The target is stage VI sporulation protein F from Negativicoccus succinicivorans, or possibly one domain of it. Its site is a largely helical surface, approached here by a nanobody of 115 residues.

Target sequence: MEKMEMLRQLTDQIDMEQVQDLYRRFKAGEINQSDYEAKVRSLVETVGAKVTGAPLTEEQTQEMTQMVITSGQQLGATLGNNEILNKLKNTLP

Starting nanobody: QVQLQESGGGLVQAGGSLRLSCAASGSTSSNLMLTWYRQAPGKQREWVATMVMGVYMEYASSVEGRFTLSRDNAKNTVYLQMNSLKPEDTAVYYCNLRRKGRDYWGQGTQVTVSS

Modelled complex:
């Protein structure tokens, strides 16, 4: 399976809402970095096996996990900024 | 249901620049896989560039080094910065969003590069 096709199928199935929630929990101190990364890796492994019909290689798993982590952090940073603005709005007047 | 709107096309002299936008509405999720295609009159639609998860980009060899993908998550918009434009870049540019196994297409934006 070509890399771009695998990425397309991964993005079809990966639950980015769950990834964003994991990032939020990590930033809130509810889980540590190791637990956060392991949970994202587990999601990638599960989806990868489903879409390819076989376990991902270690190289594929590491690369795709890093893409998902980076994407979730970028999305989480956007949501975090909105939460800060909402809190400021609620504490003013 | 996702709706896509391309914008930013126009007429530009060779060597010039344009920035295309693909704005998504009707869904709150991120643009997980967004692809730009282009089609010149009488030609097949040609792949230009793909952004995966906002962080992984691939470009067609004909545009690599001249075109750059970026995104603004707050606006749910992906940009295609087109520099050093050539007459052969003249085409209607379409964005495609792939989400949960479905493809969504915009209506296209015309880019015309004069010599």
């Amino acid at each position: 399976m070509e890399k771009m096709e695998m990425l397309r199928q991964l993005t079809d199935q990966i639950d980015m809402e769950q990834v964003q929630d994991l990032y939020r929990r990590f930033k809130a101190g509810e889980i540590n970095q190791s637990d956060y990364e392991a949970k994202v890796r587990s999601l990638v492994e599960t989806v990868g096996a489903k879409v390819t019909g076989a376990p991902l290689t270690e190289e594929q798993t590491q690369e795709m996990t890093q893409m998902v982590i980076t994407s979730g952090q970028q999305l989480g940073a956007t949501l975090g900024n909105n939460e800060i603005l909402n809190k400021l709005k609620n504490t003013l007047p | 249901q996702v709706q896509l709107q391309e914008s930013g096309g126009g007429l530009v002299q060779a060597g010039g620049s344009l920035r295309l936008s693909c704005a998504a509405s009707g869904s709150t999720s991120s643009n997980l896989m967004l692809t730009w295609y282009r089609q010149a009159p009488g030609k097949q639609r040609e792949w230009v560039a793909t952004m995966v998860m906002g962080v992984y980009m691939e470009y067609a060899s004909s545009v690599e080094g001249r075109f750059t993908l970026s995104r603004d998550n707050a606006k749910n918009t992906v940009y295609l910065q087109m520099n050093s434009l050539k007459p052969e870049d003249t085409a209607v540019y379409y964005c495609n969003l792939r989400r949960k196994g479905r493809d969504y297409w915009g209506q296209g934006t015309q880019v015309t590069v004069s010599s």

Residues are numbered sequentially along each chain, without an antibody numbering scheme. All the structures and outcomes described here are predictions from a model, and none comes from an experiment.

One stretch of the target presents Lys3, Met4, Leu7, Arg8, Thr11 and Asp12, followed by Ile14 and Met16. Another supplies Met67, Val68, Thr70, Ser71 and Gln74. In the starting complex, the nanobody's CDR2 loop spans both with Val52, Met53, Val55 and Tyr56. Met33 of CDR1 rests against the target's Met4 and Arg8, while Arg98 and Gly101 of CDR3 engage its Asp12. Each round alters the current lead, meaning the best design so far, and is judged against it.

Round 1 tries V55Y/Y56M in CDR2, and the predicted effect is strongly negative. The nanobody's Val55 had rested on the target's Met67 and Thr70, and Tyr56 on Lys3, Met4, Leu7 and Met67. The variant exchanges a compact side chain for a ring and a ring for a flexible chain. It has no reliable pose, so its contacts cannot assign the blame.

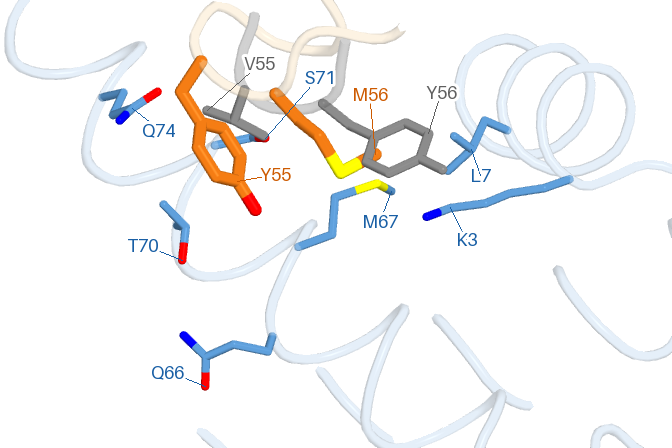
V55Y/Y56M near the target's Lys3, Leu7, Met67 and Thr70, with old side chains in gray, new ones in orange and target residues in blue. Here and below, any dashes link polar atoms that lie close in one sampled model; the discussion ignores those that don't recur across predictions.

Round 2, V52N/Y56W, brings a large predicted loss. Val52 had offered a nonpolar surface to the target's Met4 and Leu7, which a polar asparagine probably suits less well. Tryptophan keeps position 56 aromatic but needs more room. Either could be responsible, and the model finds no convincing placement for the variant.

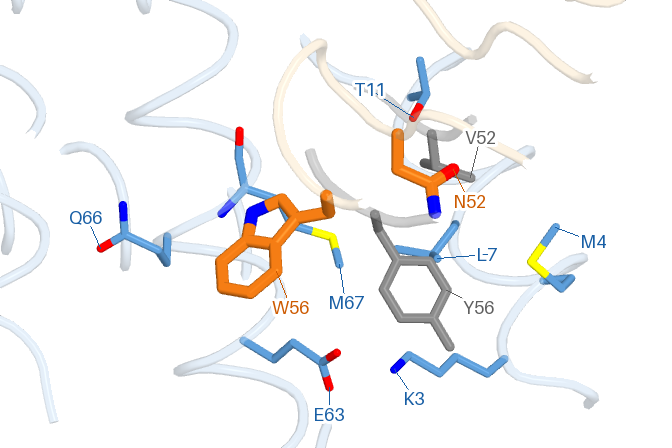
V52N/Y56W beside the target's Lys3, Met4, Leu7 and Met67.

With M53L/R102V in round 3, the modelled interaction gets stronger. Like the methionine before it, Leu53 lies against the target's Thr11 and Met16 and forms a backbone hydrogen bond to Ser71, but it touches Met67 in place of Val68. A branched, less flexible side chain may settle well between the helices. Position 102 in CDR3 has no lasting contact before or after, though its contribution cannot be excluded. Both replacements enter the current lead.

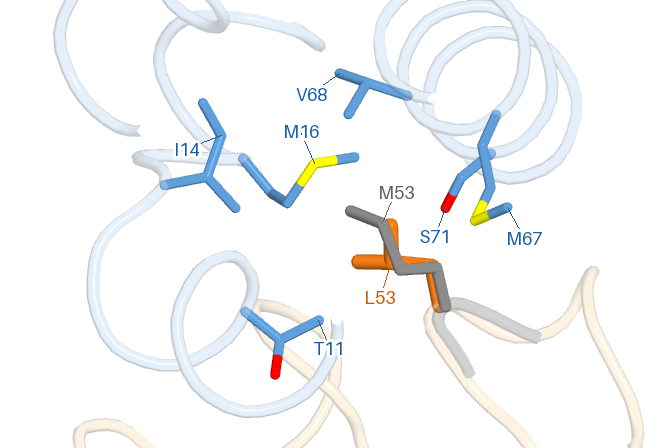
M53L among the target's Thr11, Met16, Met67, Val68 and Ser71.

Round 4 makes the single replacement T50W, at a large predicted cost. Thr50 in CDR2 only grazed the target's Met4, whereas tryptophan reaches Met4, Leu7 and Arg8. The nanobody shifts, however, and loses both the salt bridge from Arg98 to the target's Asp12 and the contact of Val55 with Thr70. The ring apparently makes room for itself by displacing useful interactions.

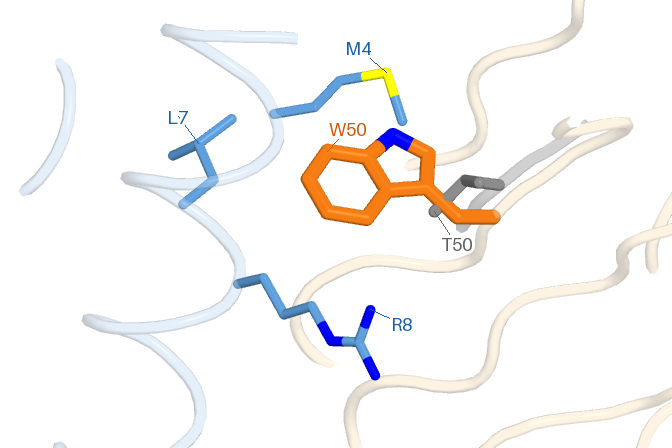
T50W against the target's Met4, Leu7 and Arg8.

For S29A/Y56F in round 5, the modelled interaction gets much weaker. Ser29 in CDR1 had no persistent contact. Tyr56 in the current lead lies on the target's Lys3, Leu7 and Met67 and hydrogen-bonds to Lys3, a bond that phenylalanine cannot make without the hydroxyl. That is a plausible cause, but the variant has no dependable pose and an effect of Ala29 remains possible.

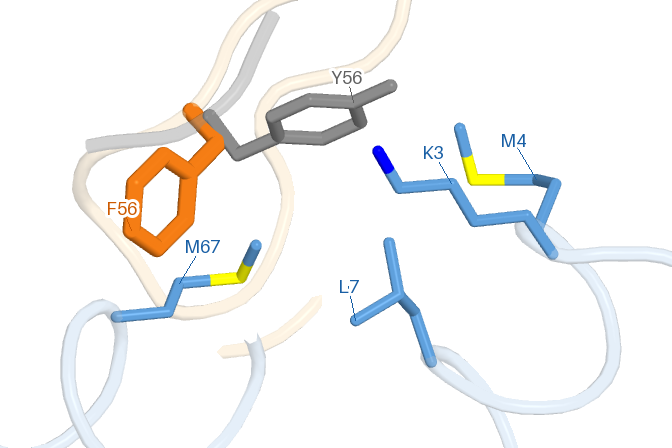
Y56F, with the variant laid onto the earlier pose, near the target's Lys3, Met4, Leu7 and Met67.

Round 6 combines E58V/R98M, and a large predicted loss follows. Position 58 touches the target's Met4 with either side chain. Arg98 had lain along the target's Arg8 and formed a salt bridge with Asp12; methionine touches both but carries no charge. New hydrogen bonds from the nanobody's Asn96 and Lys100 do not rescue the design, which suggests that the salt bridge matters, although Val58 may share the blame.

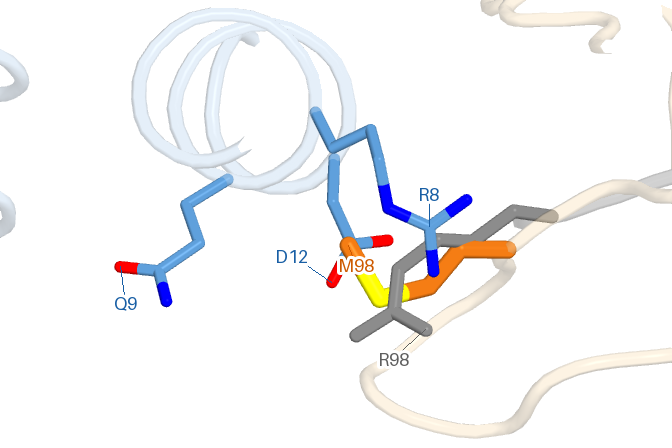
R98M beside the target's Arg8 and Asp12.

The predicted effect of V55G/G101K in round 7 is strongly negative. Glycine gives up the valine's packing on the target's Met67, Thr70 and Ser71, and merely brushes Ser71 and Gln74. Lys101 keeps the backbone hydrogen bond to Asp12 and adds packing there. The pose moves, breaking the hydrogen bonds from Leu53 to the target's Ser71 and from Tyr56 to its Lys3. Removing the valine may leave CDR2 less well seated.

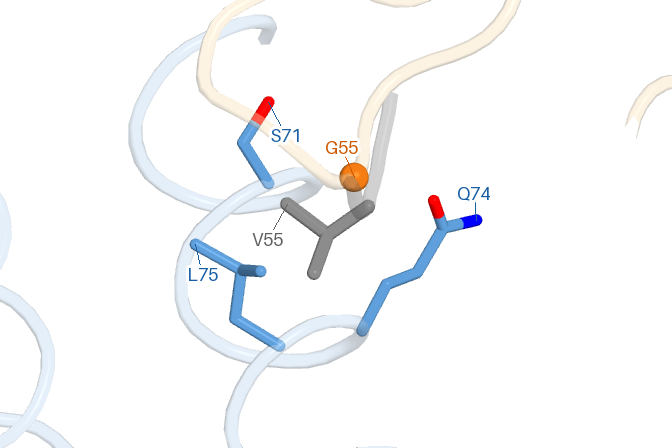
V55G, with the old nanobody laid onto the new pose, near the target's Ser71, Gln74 and Leu75.

Round 8 tests V55Y alone and gives a large predicted loss. No credible pose remains once tyrosine replaces the valine that sat on the target's Met67, Thr70 and Ser71. This replacement could therefore account for round 1 by itself. Taken with the glycine variant, it suggests that position 55 needs a nonpolar side chain of modest size.

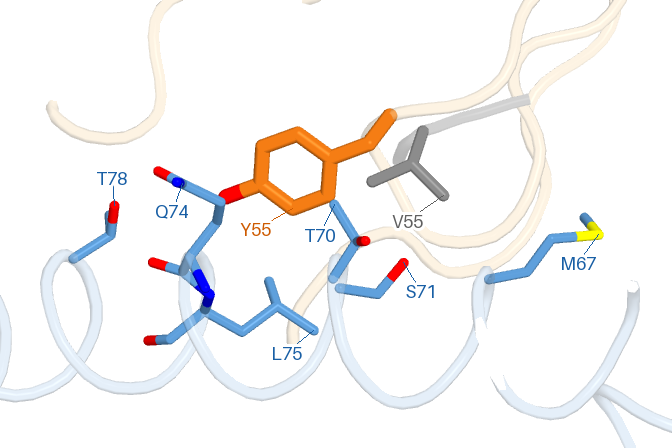
V55Y near the target's Met67, Thr70, Ser71 and Gln74.

In round 9, S30H leaves the modelled interaction essentially unchanged. Ser30 in CDR1 touched the target's Met16, while histidine meets Leu75 and Leu79 instead. One contact seems to be traded for another of similar value, and the current lead keeps its serine.

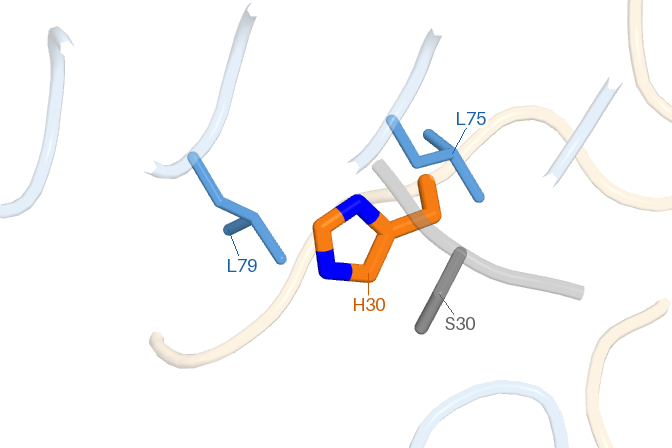
S30H, with the old nanobody laid onto the new pose, beside the target's Leu75 and Leu79.

Round 10 pairs L53F/K100D, and the predicted effect is negative. Phe53 retains the target's Thr11 and Met16 and reaches Ile14 and Ser71, but lacks the leucine's Met67 contact and backbone hydrogen bond. The pose shifts, and Tyr56 lets go of the target's Lys3. Position 100 hardly touches Asp12 in either form, yet aspartate brings a negative charge near that acidic target residue. The two effects cannot be separated here.

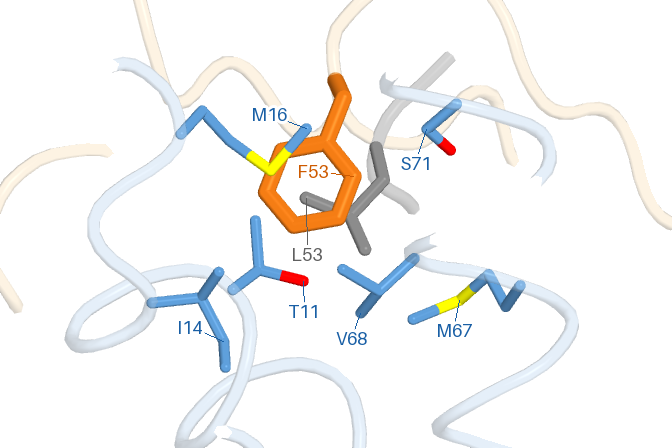
L53F among the target's Thr11, Ile14, Met16 and Ser71.

With L53Y/G54Y in round 11, the modelled interaction weakens sharply. Leu53 had occupied the space by the target's Thr11, Met16 and Met67, and Gly54 had just skimmed Gln74. Adjacent tyrosines add considerable bulk and remove a glycine that may help the loop turn. These remain conjectures, since the model cannot place the variant with confidence.

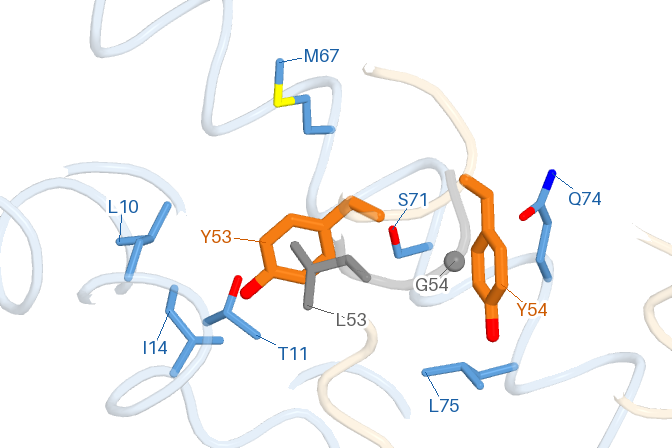
L53Y/G54Y near the target's Thr11, Ile14, Met67, Ser71 and Gln74.

Round 12, G54H/R98E, yields a predicted loss. His54 gains contact with the target's Leu75, while neighbouring Leu53 leaves Met16 and Val55 leaves Ser71. Glu98 reverses the charge pattern, forming a salt bridge with the target's Arg8 but sitting close to the like charge of Asp12. Either charge can thus find a partner, though this pair of replacements falls short of the original glycine and arginine.

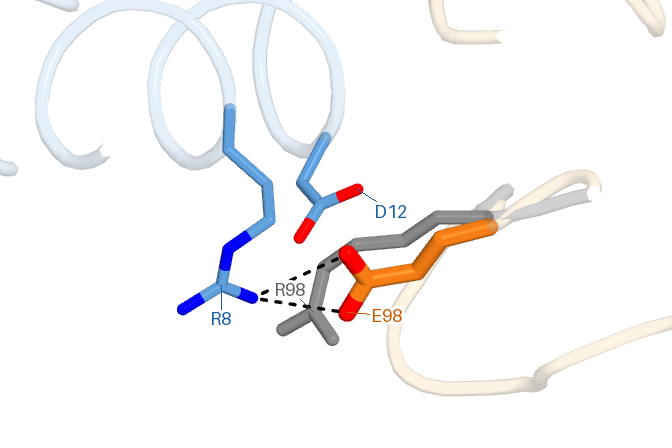
R98E with the target's Arg8 and Asp12.

The modelled interaction also gets weaker with G26Q/G101N in round 13. Position 26 in CDR1 makes no stable contact in either design, and Asn101 preserves the backbone hydrogen bond to the target's Asp12. The contacts do not explain the result, although replacing glycines can restrict the shapes a loop adopts.

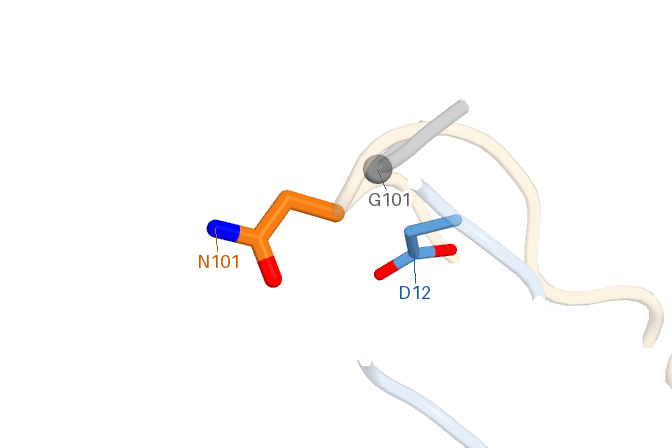
G101N beside the target's Asp12.

Round 14 introduces L53S on its own, and the predicted loss is large. Serine is too short and polar to reproduce the leucine's packing on the target's Thr11, Met16 and Met67, and the complex no longer has a well-defined pose. Its backbone could in principle still bond to Ser71, so the result points to the hydrophobic side chain as an anchor.

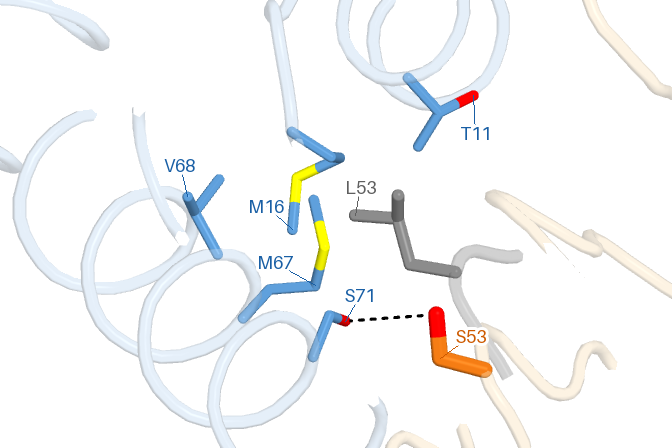
L53S near the target's Thr11, Met16, Met67, Val68 and Ser71.

L53Y/Y56T, in round 15, has a strongly negative predicted effect. Tyrosine brings a hydroxyl into the largely nonpolar space that held Leu53, while threonine is probably too short to match the reach of Tyr56 across the target's Lys3, Leu7 and Met67. With both positions altered and no trustworthy pose, neither can be singled out.

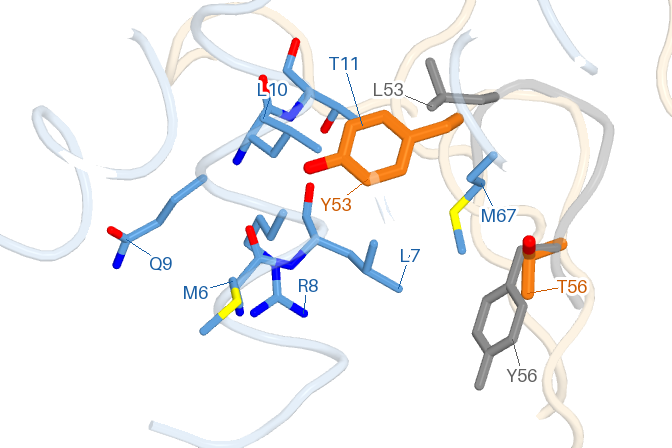
L53Y/Y56T, with the variant laid onto the earlier pose, near the target's Leu7, Leu10, Thr11 and Met67.

Round 16 tries R99V in CDR3, and the result is a predicted gain. Neither arginine nor valine holds a steady contact with the target. Elsewhere, the nanobody's Asn31 gains a hydrogen bond to the backbone of the target's Thr11, and Tyr56 stops packing on Lys3. The contacts offer no direct explanation; an effect on loop shape or overall charge is possible. Val99 joins the current lead.

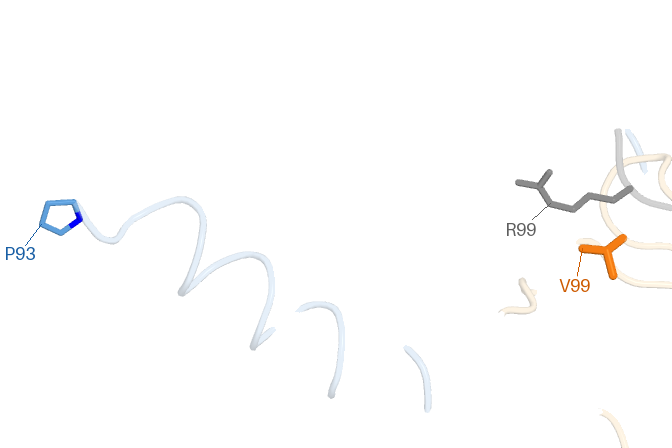
R99V shown with the target's Pro93.

In round 17, T50A/V52I makes the modelled interaction weaker. Thr50 in the current lead rests on the target's Met4, which the shorter alanine scarcely reaches. Ile52 meets Leu7 and Met67 just as valine did, so its extra carbon finds no new partner. Val55 also loses the target's Met67, and Ser30 loses Met16 and Gln20, suggesting that small changes here spread across the interface.

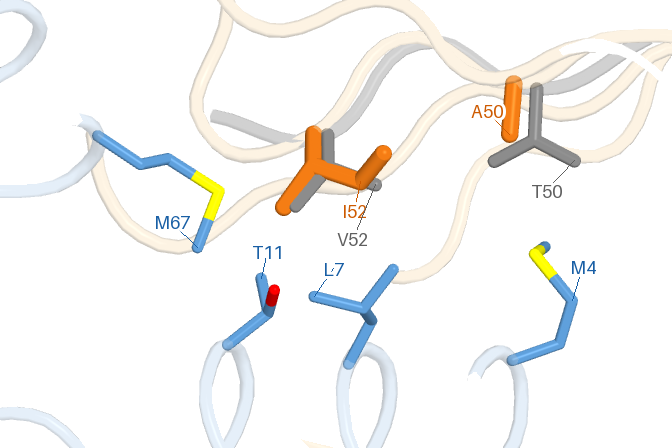
T50A/V52I beside the target's Met4, Leu7 and Met67.

Round 18 brings T50D/L53Y and a large predicted loss. Asp50 places a charge near the target's nonpolar Met4 and Leu7 and makes little contact with them. Tyr53 packs on Thr11, Met16, Met67 and Ser71 and hydrogen-bonds to the Thr11 backbone, but the leucine's bond to Ser71 is gone. The pose shifts, costing Ser30 and Asn31 their hydrogen bonds to the target. Tyrosine can apparently enter this space, though here only in a poorer overall arrangement.

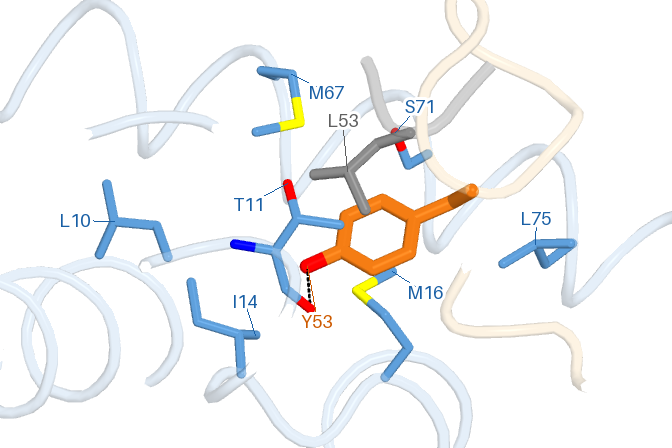
L53Y among the target's Thr11, Met16, Met67 and Ser71.

For M33Y/L53F in round 19, the predicted effect is positive. Tyr33 keeps the methionine's contacts with the target's Leu7, Arg8 and Thr11 and adds Met4. Phe53 retains the leucine's contacts, including the backbone hydrogen bond to Ser71, and extends its packing to Leu10, Ile14, Val68 and Ser71. Broader hydrophobic coverage seems to outweigh the loss of hydrogen bonds from Ser30 and Asn31. Phe53 fared differently in round 10, alongside Asp100 and without Tyr33 or Val99, so the credit belongs to the pair in this setting. Both replacements are kept.

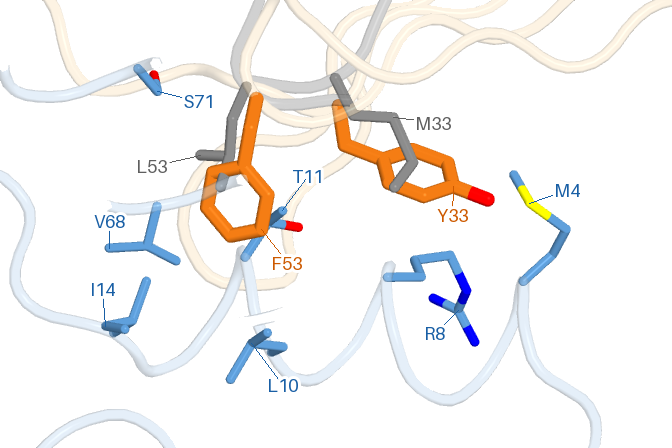
M33Y/L53F against the target's Met4, Arg8, Leu10, Thr11, Ile14, Val68 and Ser71.

This design is the best overall, differing from the start by M33Y/M53F/R99V/R102V. Its interface is modelled with confidence, and its predicted gain over the starting nanobody is large.

Final nanobody: QVQLQESGGGLVQAGGSLRLSCAASGSTSSNLYLTWYRQAPGKQREWVATMVFGVYMEYASSVEGRFTLSRDNAKNTVYLQMNSLKPEDTAVYYCNLRVKGVDYWGQGTQVTVSS

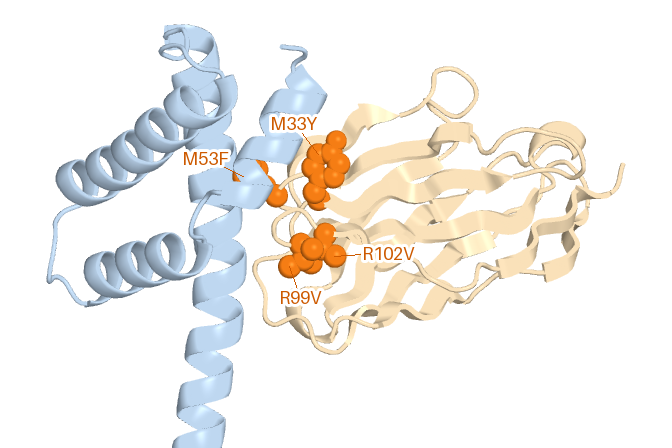
The whole final complex, with the target in pale blue, the nanobody in pale orange and the side chains that differ from the start as orange spheres.

For this target, the predictions favor a hydrophobic anchor at nanobody position 53, filling the space bounded by the target's Leu10, Thr11, Ile14, Met16, Met67 and Val68 while its backbone bonds to Ser71. Leucine serves, and phenylalanine accompanied by Tyr33 does best. Tyr33 and Tyr56 cover the target's Met4 and Leu7, with Tyr56 also hydrogen-bonding to Lys3. Around them, the preferred side chains are compact: threonine at 50, valine at 52 and 55, and glycine at 54. In CDR3, the favored arrangement has Arg98 paired with the target's Asp12, Gly101 bonding to it through the backbone, and valines at 99 and 102, which make no steady contact.

The clearest things to avoid, each tested alone, are serine at 53, tryptophan at 50 and tyrosine at 55. Every design that replaces Tyr56, Arg98 or Gly101, or puts tyrosine at 53, also shows a predicted loss, though always with a second replacement present. Added bulk appears to help where it extends nonpolar packing and leaves the nanobody seated across both stretches of the target.